The target was the ThiamineS protein from Synergistales: MATLILMPELAGGKEKKIELSIDRPLALCEVLKMGGVDPAIVGVAVCNGKMLSMDEAIQPGDSIKLLPFIGGG

The starting antibody Fv was: VH: QVQLEQSGAEVKKPGSSVKVSCKASGPISDGDKISWVRQAPGQGLEWMGRIKLSDGTANYAQKFQGRVTFTADKSTATSYMELRSLKSEDTAVYYCAREPYSLAAYMKQVWGLGTTVTVSS VL: DIVMTQSPLSLPVIPGEPASISCRSSQSLVDSYGVNLLDWYLQKPGQSPQLLIYLASLRRSGVPDRFSGSGSGTDFTLTISRVEAEDVGVYYCLQIVQVPPQTFGGGTKLEIK

Folding the sequences together gives this model.
């Protein structure tokens, strides 16, 4: 199971968790698609305090925090 | 996959105007923004401003406020930069670039090849 | 406007040796979630600038892992662990916190000695 944690700005008011059944490593972009999360609204993805790129491998059991983009606009 | 196609080089006299186009290939998202950046010969990069393609909302660096206008044609995915009252100091290469605003936008980050504008009498 | 100061202005390097480029901002580039809003570009001779590192430390796909970004707040560093001939050009940092305007650093020209 991997978990996507959407910060309130992305989730429409309060934090939202989406649990996904994965049994092998998958790219972050694939995990977002499985969770129905539009990558265009994700500013930053963080796992274990580390920012992730779209092609980063997500392991079963990972918890990924999804942040909005707050910069310049 | 995503490309920005800019219009060709221009030679202009002082006091005239120039209008440079920048056409994006592929579909436009609501948040898509084009930055305009210029580079005088032998100099660094200078941010001029940006425009949101979906609604034409533009922001300009204070230096260019009143002299530059950005416009957008959503149907053709094209941005235009018009610089008026040209001076020799406006001789530069003018770039358009996709502005990042998300993880997905950083994947699409690309610059046009640049449009050389030469202002000489 | 946020002032971005790069050093050095010119950086001659022997191929195979490391290189380090500094970028300092006049105010913090950190957002409310702790993300550093600072990008690094390379402009190779005769080319348009290209994105190398974004959000201070994320490497763009296709950029060799000899390039790395570090730092936070107001002090940022781009490091090339082993310089190659193809790395020559002018490196720019860009702050994306404040719009208008976004601001570039003055550039660092990397050259082969």
């Amino acid at each position: 199971m991997a978990t996507l944690i959407l910060m309130p700005e992305l989730a429409g008011g309060k934090e939202k968790k989406i649990e996904l059944s994965i049994d092998r490593p998958l790219a972050l972009c694939e995990v977002l698609k499985m969770g129905g999360v539009d990558p265009a609204i994700v500013g930053v993805a963080v796992c274990n305090g580390k920012m992730l790129s779209m092609d980063e491998a997500i392991q079963p059991g990972d918890s990924i925090k999804l942040l909005p983009f707050i910069g310049g606009g | 996959q995503v490309q920005l196609e800019q219009s060709g080089a221009e030679v202009k006299k002082p006091g005239s105007s120039v209008k440079v186009s920048c056409k994006a290939s592929g579909p436009i998202s609501d948040g898509d923004k084009i930055s305009w950046v210029r580079q005088a010969p032998g100099q660094g990069l200078e941010w001029m401003g940006r425009i949101k393609l979906s609604d034409g909302t533009a922001n300009y660096a204070q230096k260019f406020q009143g002299r530059v206008t950005f416009t957008a044609d959503k149907s053709t995915a094209t941005s235009y930069m018009e610089l008026r009252s040209l001076k020799s100091e406006d001789t530069a290469v003018y770039y358009c670039a996709r502005e990042p605003y998300s993880l997905a936008a950083y994947m699409k980050q690309v610059w046009g090849l640049g449009t050389t504008v030469t202002v000489s009498s | 406007d946020i002032v971005m100061t790069q050093s050095p202005l010119s950086l001659p390097v022997i191929p195979g040796e490391p290189a380090s480029i500094s970028c300092r901002s006049s105010q913090s580039l950190v957002d409310s979630y702790g993300v550093n809003l600072l990008d690094w570009y390379l402009q190779k001779p005769g080319q348009s600038p290209q994105l190398l590192i974004y959000l201070a430390s994320l490497r763009r796909s296709g950029v060799p892992d000899r390039f790395s970004g570090s730092g936070s707040g107001t002090d940022f560093t781009l490091t090339i662990s082993r310089v190659e001939a193809e790395d020559v050009g002018v490196y720019y940092c860009l702050q994306i916190v404040q719009v208008p305007p976004q601001t570039f650093g003055g550039g660092t020209k990397l050259e082969i000695k």

All structures and all verdicts on binding came from computed predictions, not from measurements.

The first candidate carried H:L103→F in CDR-H3 (H: and L: mark the binder's heavy and light chains, each numbered sequentially, and unprefixed residues are the target's). It came out far behind the starting design in the prediction. The leucine had rested against M54 and formed a backbone hydrogen bond with V42, whereas the variant could not be placed reliably on the target. The larger, rigid ring may not have fitted there. The starting design remained the incumbent.

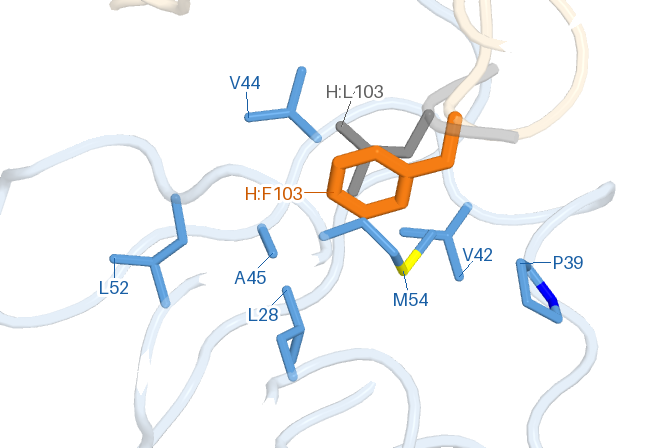
H:L103→F near target P39, V42, V44 and M54, with the old side chain gray, the new one orange and target residues blue. Dashes in these pictures mark polar contacts in a single prediction; only those that persist from model to model count as bonds in the text.

The replacement L:L58→N, in CDR-L2, was predicted to diminish binding. Leucine had covered both M51 and L52, but asparagine reached only M51, and a new contact between L:V35 and M51 did not compensate. A polar amide was probably a poorer partner for this nonpolar patch.

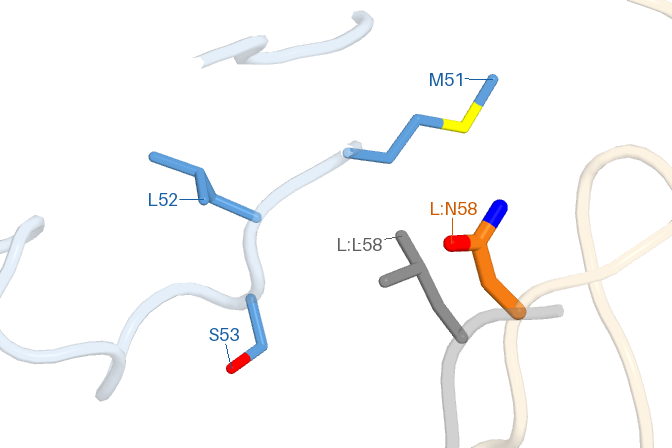
L:L58→N beside target M51, L52 and S53.

H:S102→G + H:A104→E + H:M107→E, all in CDR-H3, came out ahead in the prediction and became the incumbent. Glycine gave up the serine's contact with A40 and only grazed V42, G43 and F69. H:E104 lay against both P39 and A40, where alanine had reached just P39, while H:E107 lost the methionine's contact with M54 and found no lasting partner. Nearby, H:Y101 gained a contact with G72, H:Y106 met F69, and the backbone of H:L103 formed a new hydrogen bond to that of G43. Glycine's flexibility may have let the loop settle more closely, although no single replacement could be credited.

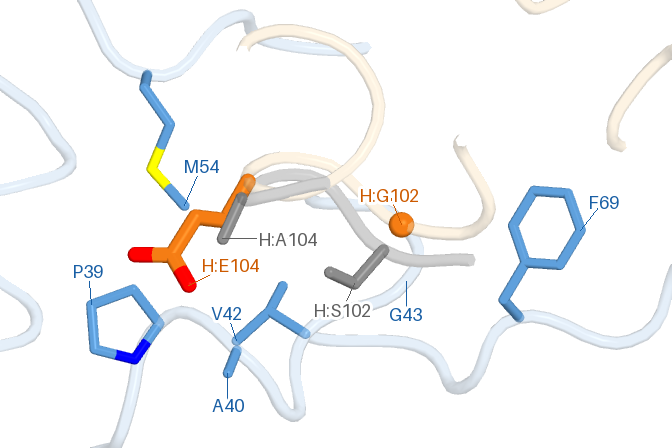
H:A104→E and H:S102→G with target P39, A40, V42, G43 and F69.

The next candidate, H:R50→S + L:S57→I + L:I96→S, was expected to reduce affinity sharply. In the incumbent, H:R50 hydrogen-bonded to the backbone of G72, L:I96 lay against F69 and made its own backbone bond to G72, and L:S57 hardly reached M51. No dependable complex emerged for the variant. The short serines plausibly loosened the hold on the target's C-terminal tail, but the individual effects were not separated.

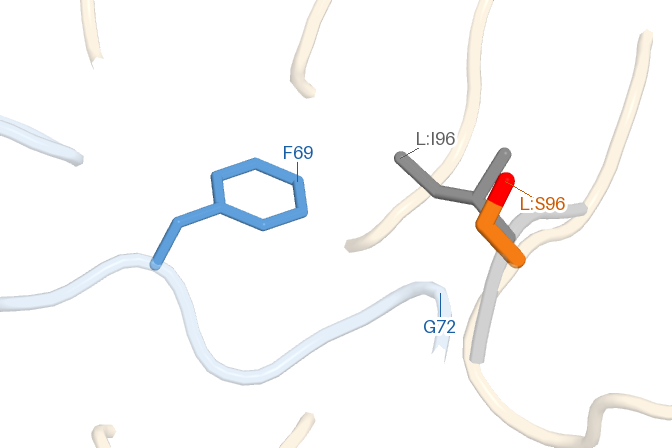
L:I96→S laid onto the incumbent's pose, with target F69 and G72.

With L:D31→N in CDR-L1, the design fell far behind in the prediction. Aspartate had sat against I70, which asparagine only brushed. The contacts of L:Y33 with E9 and of H:Y101 with G72 also disappeared. Because the two side chains are nearly the same size, the result suggested that aspartate's charge or hydrogen-bonding pattern helped to position the loop.

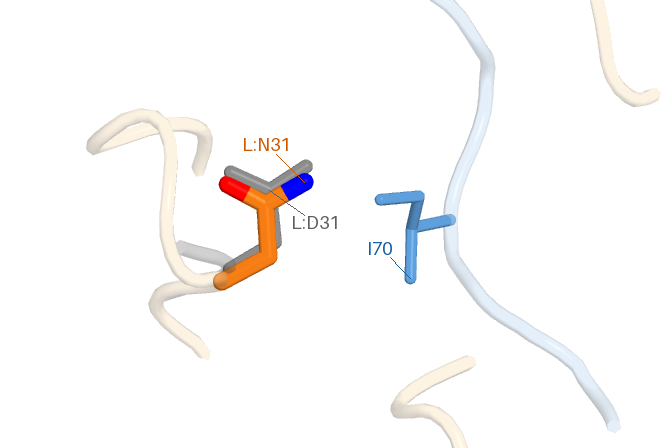
L:D31→N next to target I70.

Combining H:Y106→F + L:I96→V + L:Q102→E was predicted to diminish binding greatly. H:Y106 and L:I96 had both touched F69, and G72 had a backbone bond to L:I96 and a faint contact with L:Q102. The variant's position on the target was uncertain. Each replacement was chemically modest, removing a hydroxyl, trimming a carbon or adding a charge, so the surroundings of F69 and G72 appeared sensitive to at least one of them or to their sum.

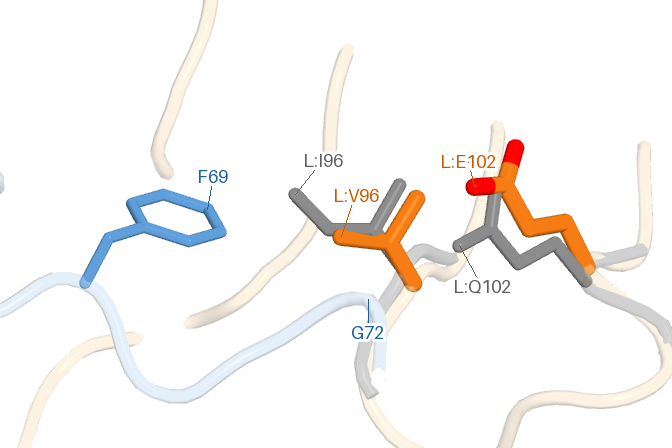
L:I96→V and L:Q102→E superimposed on the incumbent's pose near target F69 and G72.

H:Y101→W + H:L103→D + L:L58→W came out far behind the incumbent in the prediction. The original residues had all made nonpolar contacts: H:Y101 with F69 and G72, H:L103 with V44 and M54, and L:L58 with M51 and L52. The new contacts could not be established. Crowding by either tryptophan was a possible cause, as was the cost of placing a carboxylate against V44 and M54.

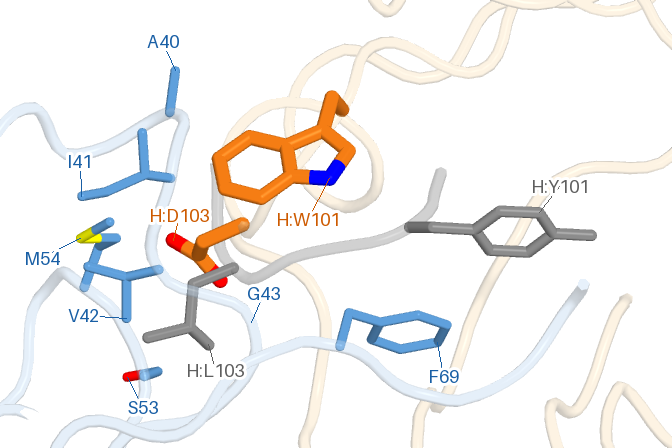
H:L103→D and H:Y101→W on the incumbent's pose, with target V42, G43, M54 and F69.

On its own, H:Y101→K was expected to reduce affinity substantially. The tyrosine's contacts with F69 and G72 gave way to a glancing approach of lysine to A40. L:L55 also lost a contact with F69, although L:V35 gained one with M51. A flexible, charged chain apparently could not supply the flat surface that the ring had offered to F69.

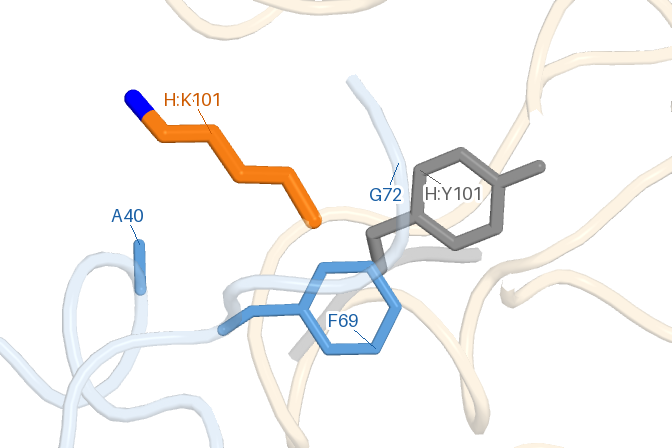
H:Y101→K among target A40, F69 and G72.

For L:Y33→K + L:V97→H + L:Q102→S, the prediction was greatly diminished binding. L:Y33 had nestled among M7, E9, L67, P68 and I70 and hydrogen-bonded to E9. By contrast, L:V97 had no persistent contact in the incumbent, and L:Q102 only skimmed G72. The variant yielded no trustworthy pose. Loss of the tyrosine was the likeliest cause, even though lysine could in principle pair with E9, but that replacement was not tested alone.

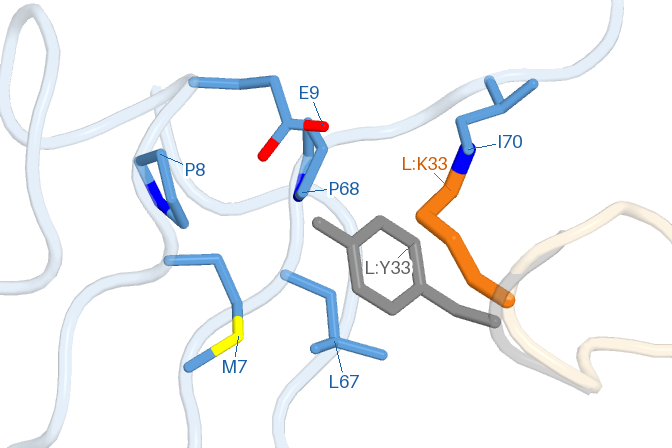
L:Y33→K overlaid on the incumbent's pose amid target M7, E9, L67, P68 and I70.

The candidate bearing L:D31→E came out behind in the prediction. Glutamate kept the negative charge but little of the contact with I70. Nearby L:Y33 lost its hydrogen bond to E9 and its packing against E9 and P68, while L:V35 picked up M51. Together with the larger setback from asparagine, this suggested that both the charge and the short reach of aspartate helped to seat the tyrosine.

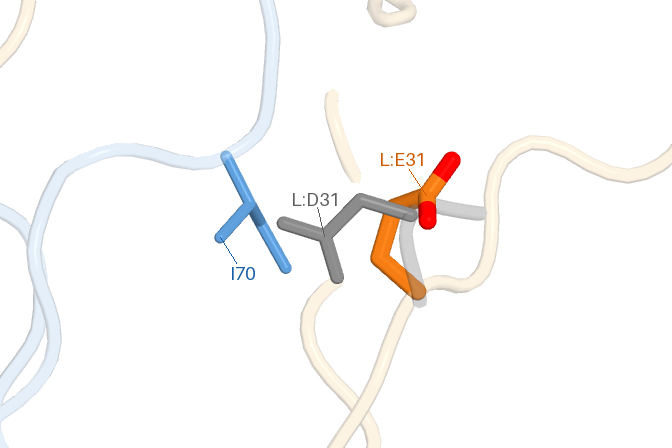
L:D31→E alongside target I70.

Changing consecutive CDR-H3 residues with H:Y101→F + H:G102→I + H:L103→G was expected to reduce affinity severely. This stretch had contacted F69, G72, V44 and M54 and supplied the backbone bonds to V42 and G43. After the change, no binding arrangement was predicted with confidence. Removing the leucine side chain while putting a branched residue in place of glycine may have both stripped away packing and reshaped the loop.

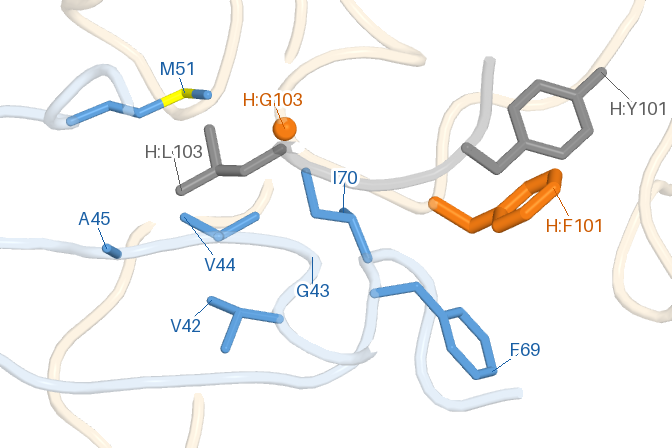
H:L103→G and H:Y101→F with target V42, G43, V44 and F69.

H:Y101→D + L:Y33→P + L:V35→A left the design far behind in the prediction. These replacements removed the ring facing F69 and G72, removed the ring lying among M7, E9 and their neighbours, and shortened the side chain touching V44. The resulting complex was too uncertain to inspect. Lost nonpolar surface was a reasonable explanation, and proline may also have distorted CDR-L1.

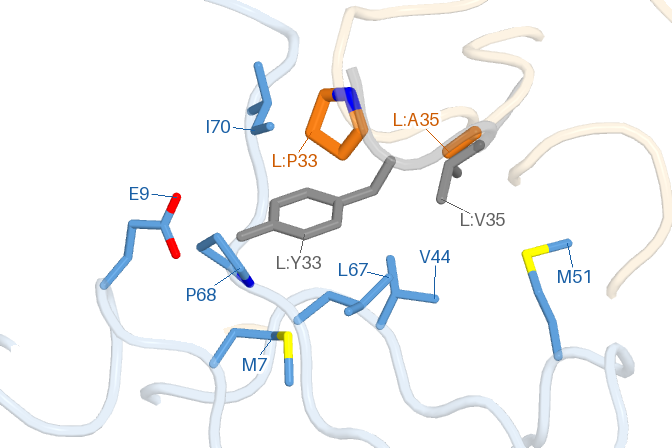
L:Y33→P and L:V35→A placed on the incumbent's pose near target M7, E9, V44, P68 and I70.

The CDR-L1 replacement L:L37→I was predicted to boost binding, and this candidate became the incumbent. Leucine had touched F69 and G71, whereas isoleucine kept only F69, and L:L55 lost its own contact with F69. These losses did not explain the gain. Isoleucine is similarly sized and nonpolar but branches closer to the backbone, which may have suited the local conformation.

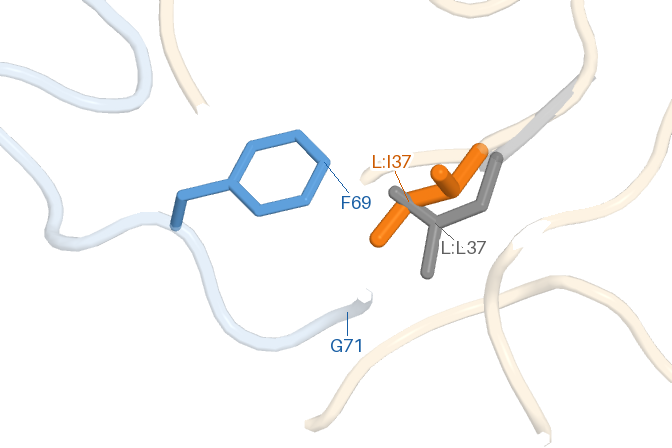
L:L37→I beside target F69 and G71.

Against this new incumbent, L:L58→F came out far behind in the prediction. Leucine had lain across M51 and L52, and with phenylalanine the antibody could not be reliably positioned. Since asparagine had also fared worse here, as had a combination containing tryptophan, the site seemed to favor leucine's size and shape as well as its nonpolar character.

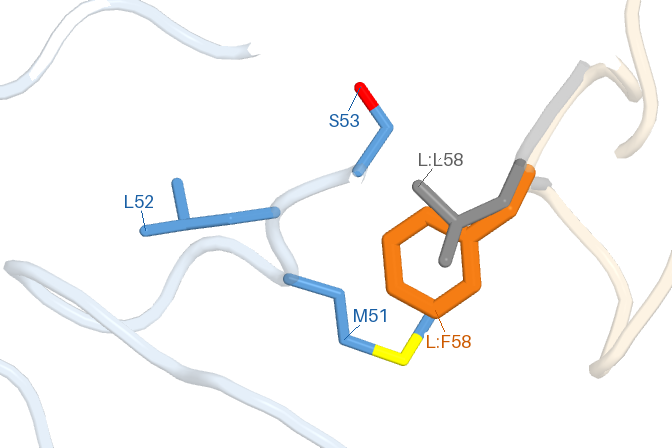
L:L58→F laid over the incumbent's pose, with target M51, L52 and S53.

A candidate with H:G102→S + L:S32→N + L:Y33→K was expected to reduce affinity by a wide margin. H:G102 had been in only light contact with V42, G43 and F69, as had L:S32 with I70, while L:Y33 had packed broadly and bonded to E9. No credible pose was obtained. The result again pointed to the tyrosine, although restoring serine to CDR-H3 or altering L:S32 could have contributed.

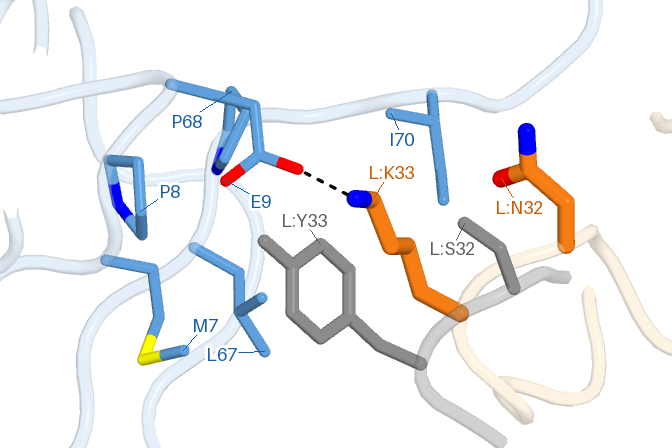
L:Y33→K and L:S32→N with target M7, E9, L67, P68 and I70.

H:Y101→S + L:D31→S + L:S32→N was predicted to diminish binding steeply. It replaced the ring against F69 and G72, the aspartate against I70 and a serine at the edge of I70, and the variant's contacts remained unresolved. Every single replacement at H:Y101 or L:D31 had been unfavorable, so either serine might have been responsible.

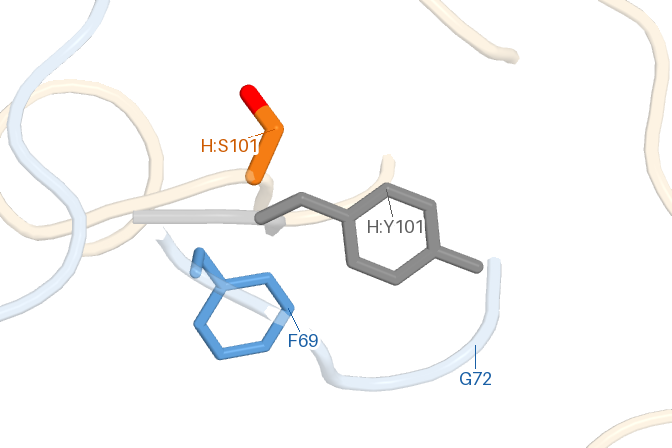
H:Y101→S set on the incumbent's pose next to target F69 and G72.

The best design overall carried H:S102→G + H:A104→E + H:M107→E + L:L37→I. It came out far ahead of the starting design in the prediction, with a confidently modelled interface.

Its sequence was: VH: QVQLEQSGAEVKKPGSSVKVSCKASGPISDGDKISWVRQAPGQGLEWMGRIKLSDGTANYAQKFQGRVTFTADKSTATSYMELRSLKSEDTAVYYCAREPYGLEAYEKQVWGLGTTVTVSS VL: DIVMTQSPLSLPVIPGEPASISCRSSQSLVDSYGVNILDWYLQKPGQSPQLLIYLASLRRSGVPDRFSGSGSGTDFTLTISRVEAEDVGVYYCLQIVQVPPQTFGGGTKLEIK

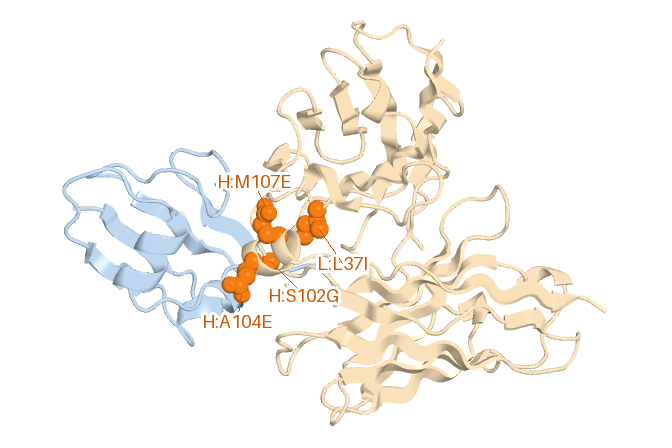
The whole final complex, with the target pale blue, the binder pale orange and side chains that differ from the start as orange spheres.

The predictions favored a binder that enclosed the target's C-terminal tail. F69 was met by aromatic rings at H:Y101 and H:Y106 and by branched nonpolar side chains at L:I37 and L:I96. G72, which has no side chain, was held through hydrogen bonds from H:R50 and the L:I96 backbone, with L:V99 alongside. In CDR-L1, the preferred arrangement was a tyrosine at L:Y33, spanning M7, L67, P68 and I70 and bonding to E9, together with the short, acidic L:D31 against I70.

On the adjoining nonpolar surface, the predictions favored aliphatic side chains of moderate size: H:L103 against V44 and M54, L:V35 against V44, L:L55 against M51, and L:L58 across M51 and L52. CDR-H3 did best with H:G102, H:E104 and H:E107 as a set, with the H:L103 backbone bonded to V42 and G43. The clearest replacements to avoid were phenylalanine at H:L103 or L:L58, asparagine at L:L58, lysine at H:Y101, and even close relatives of aspartate at L:D31. Every candidate that replaced L:Y33, L:I96 or H:R50 was also predicted to bind far more weakly, although that evidence came only from combined replacements.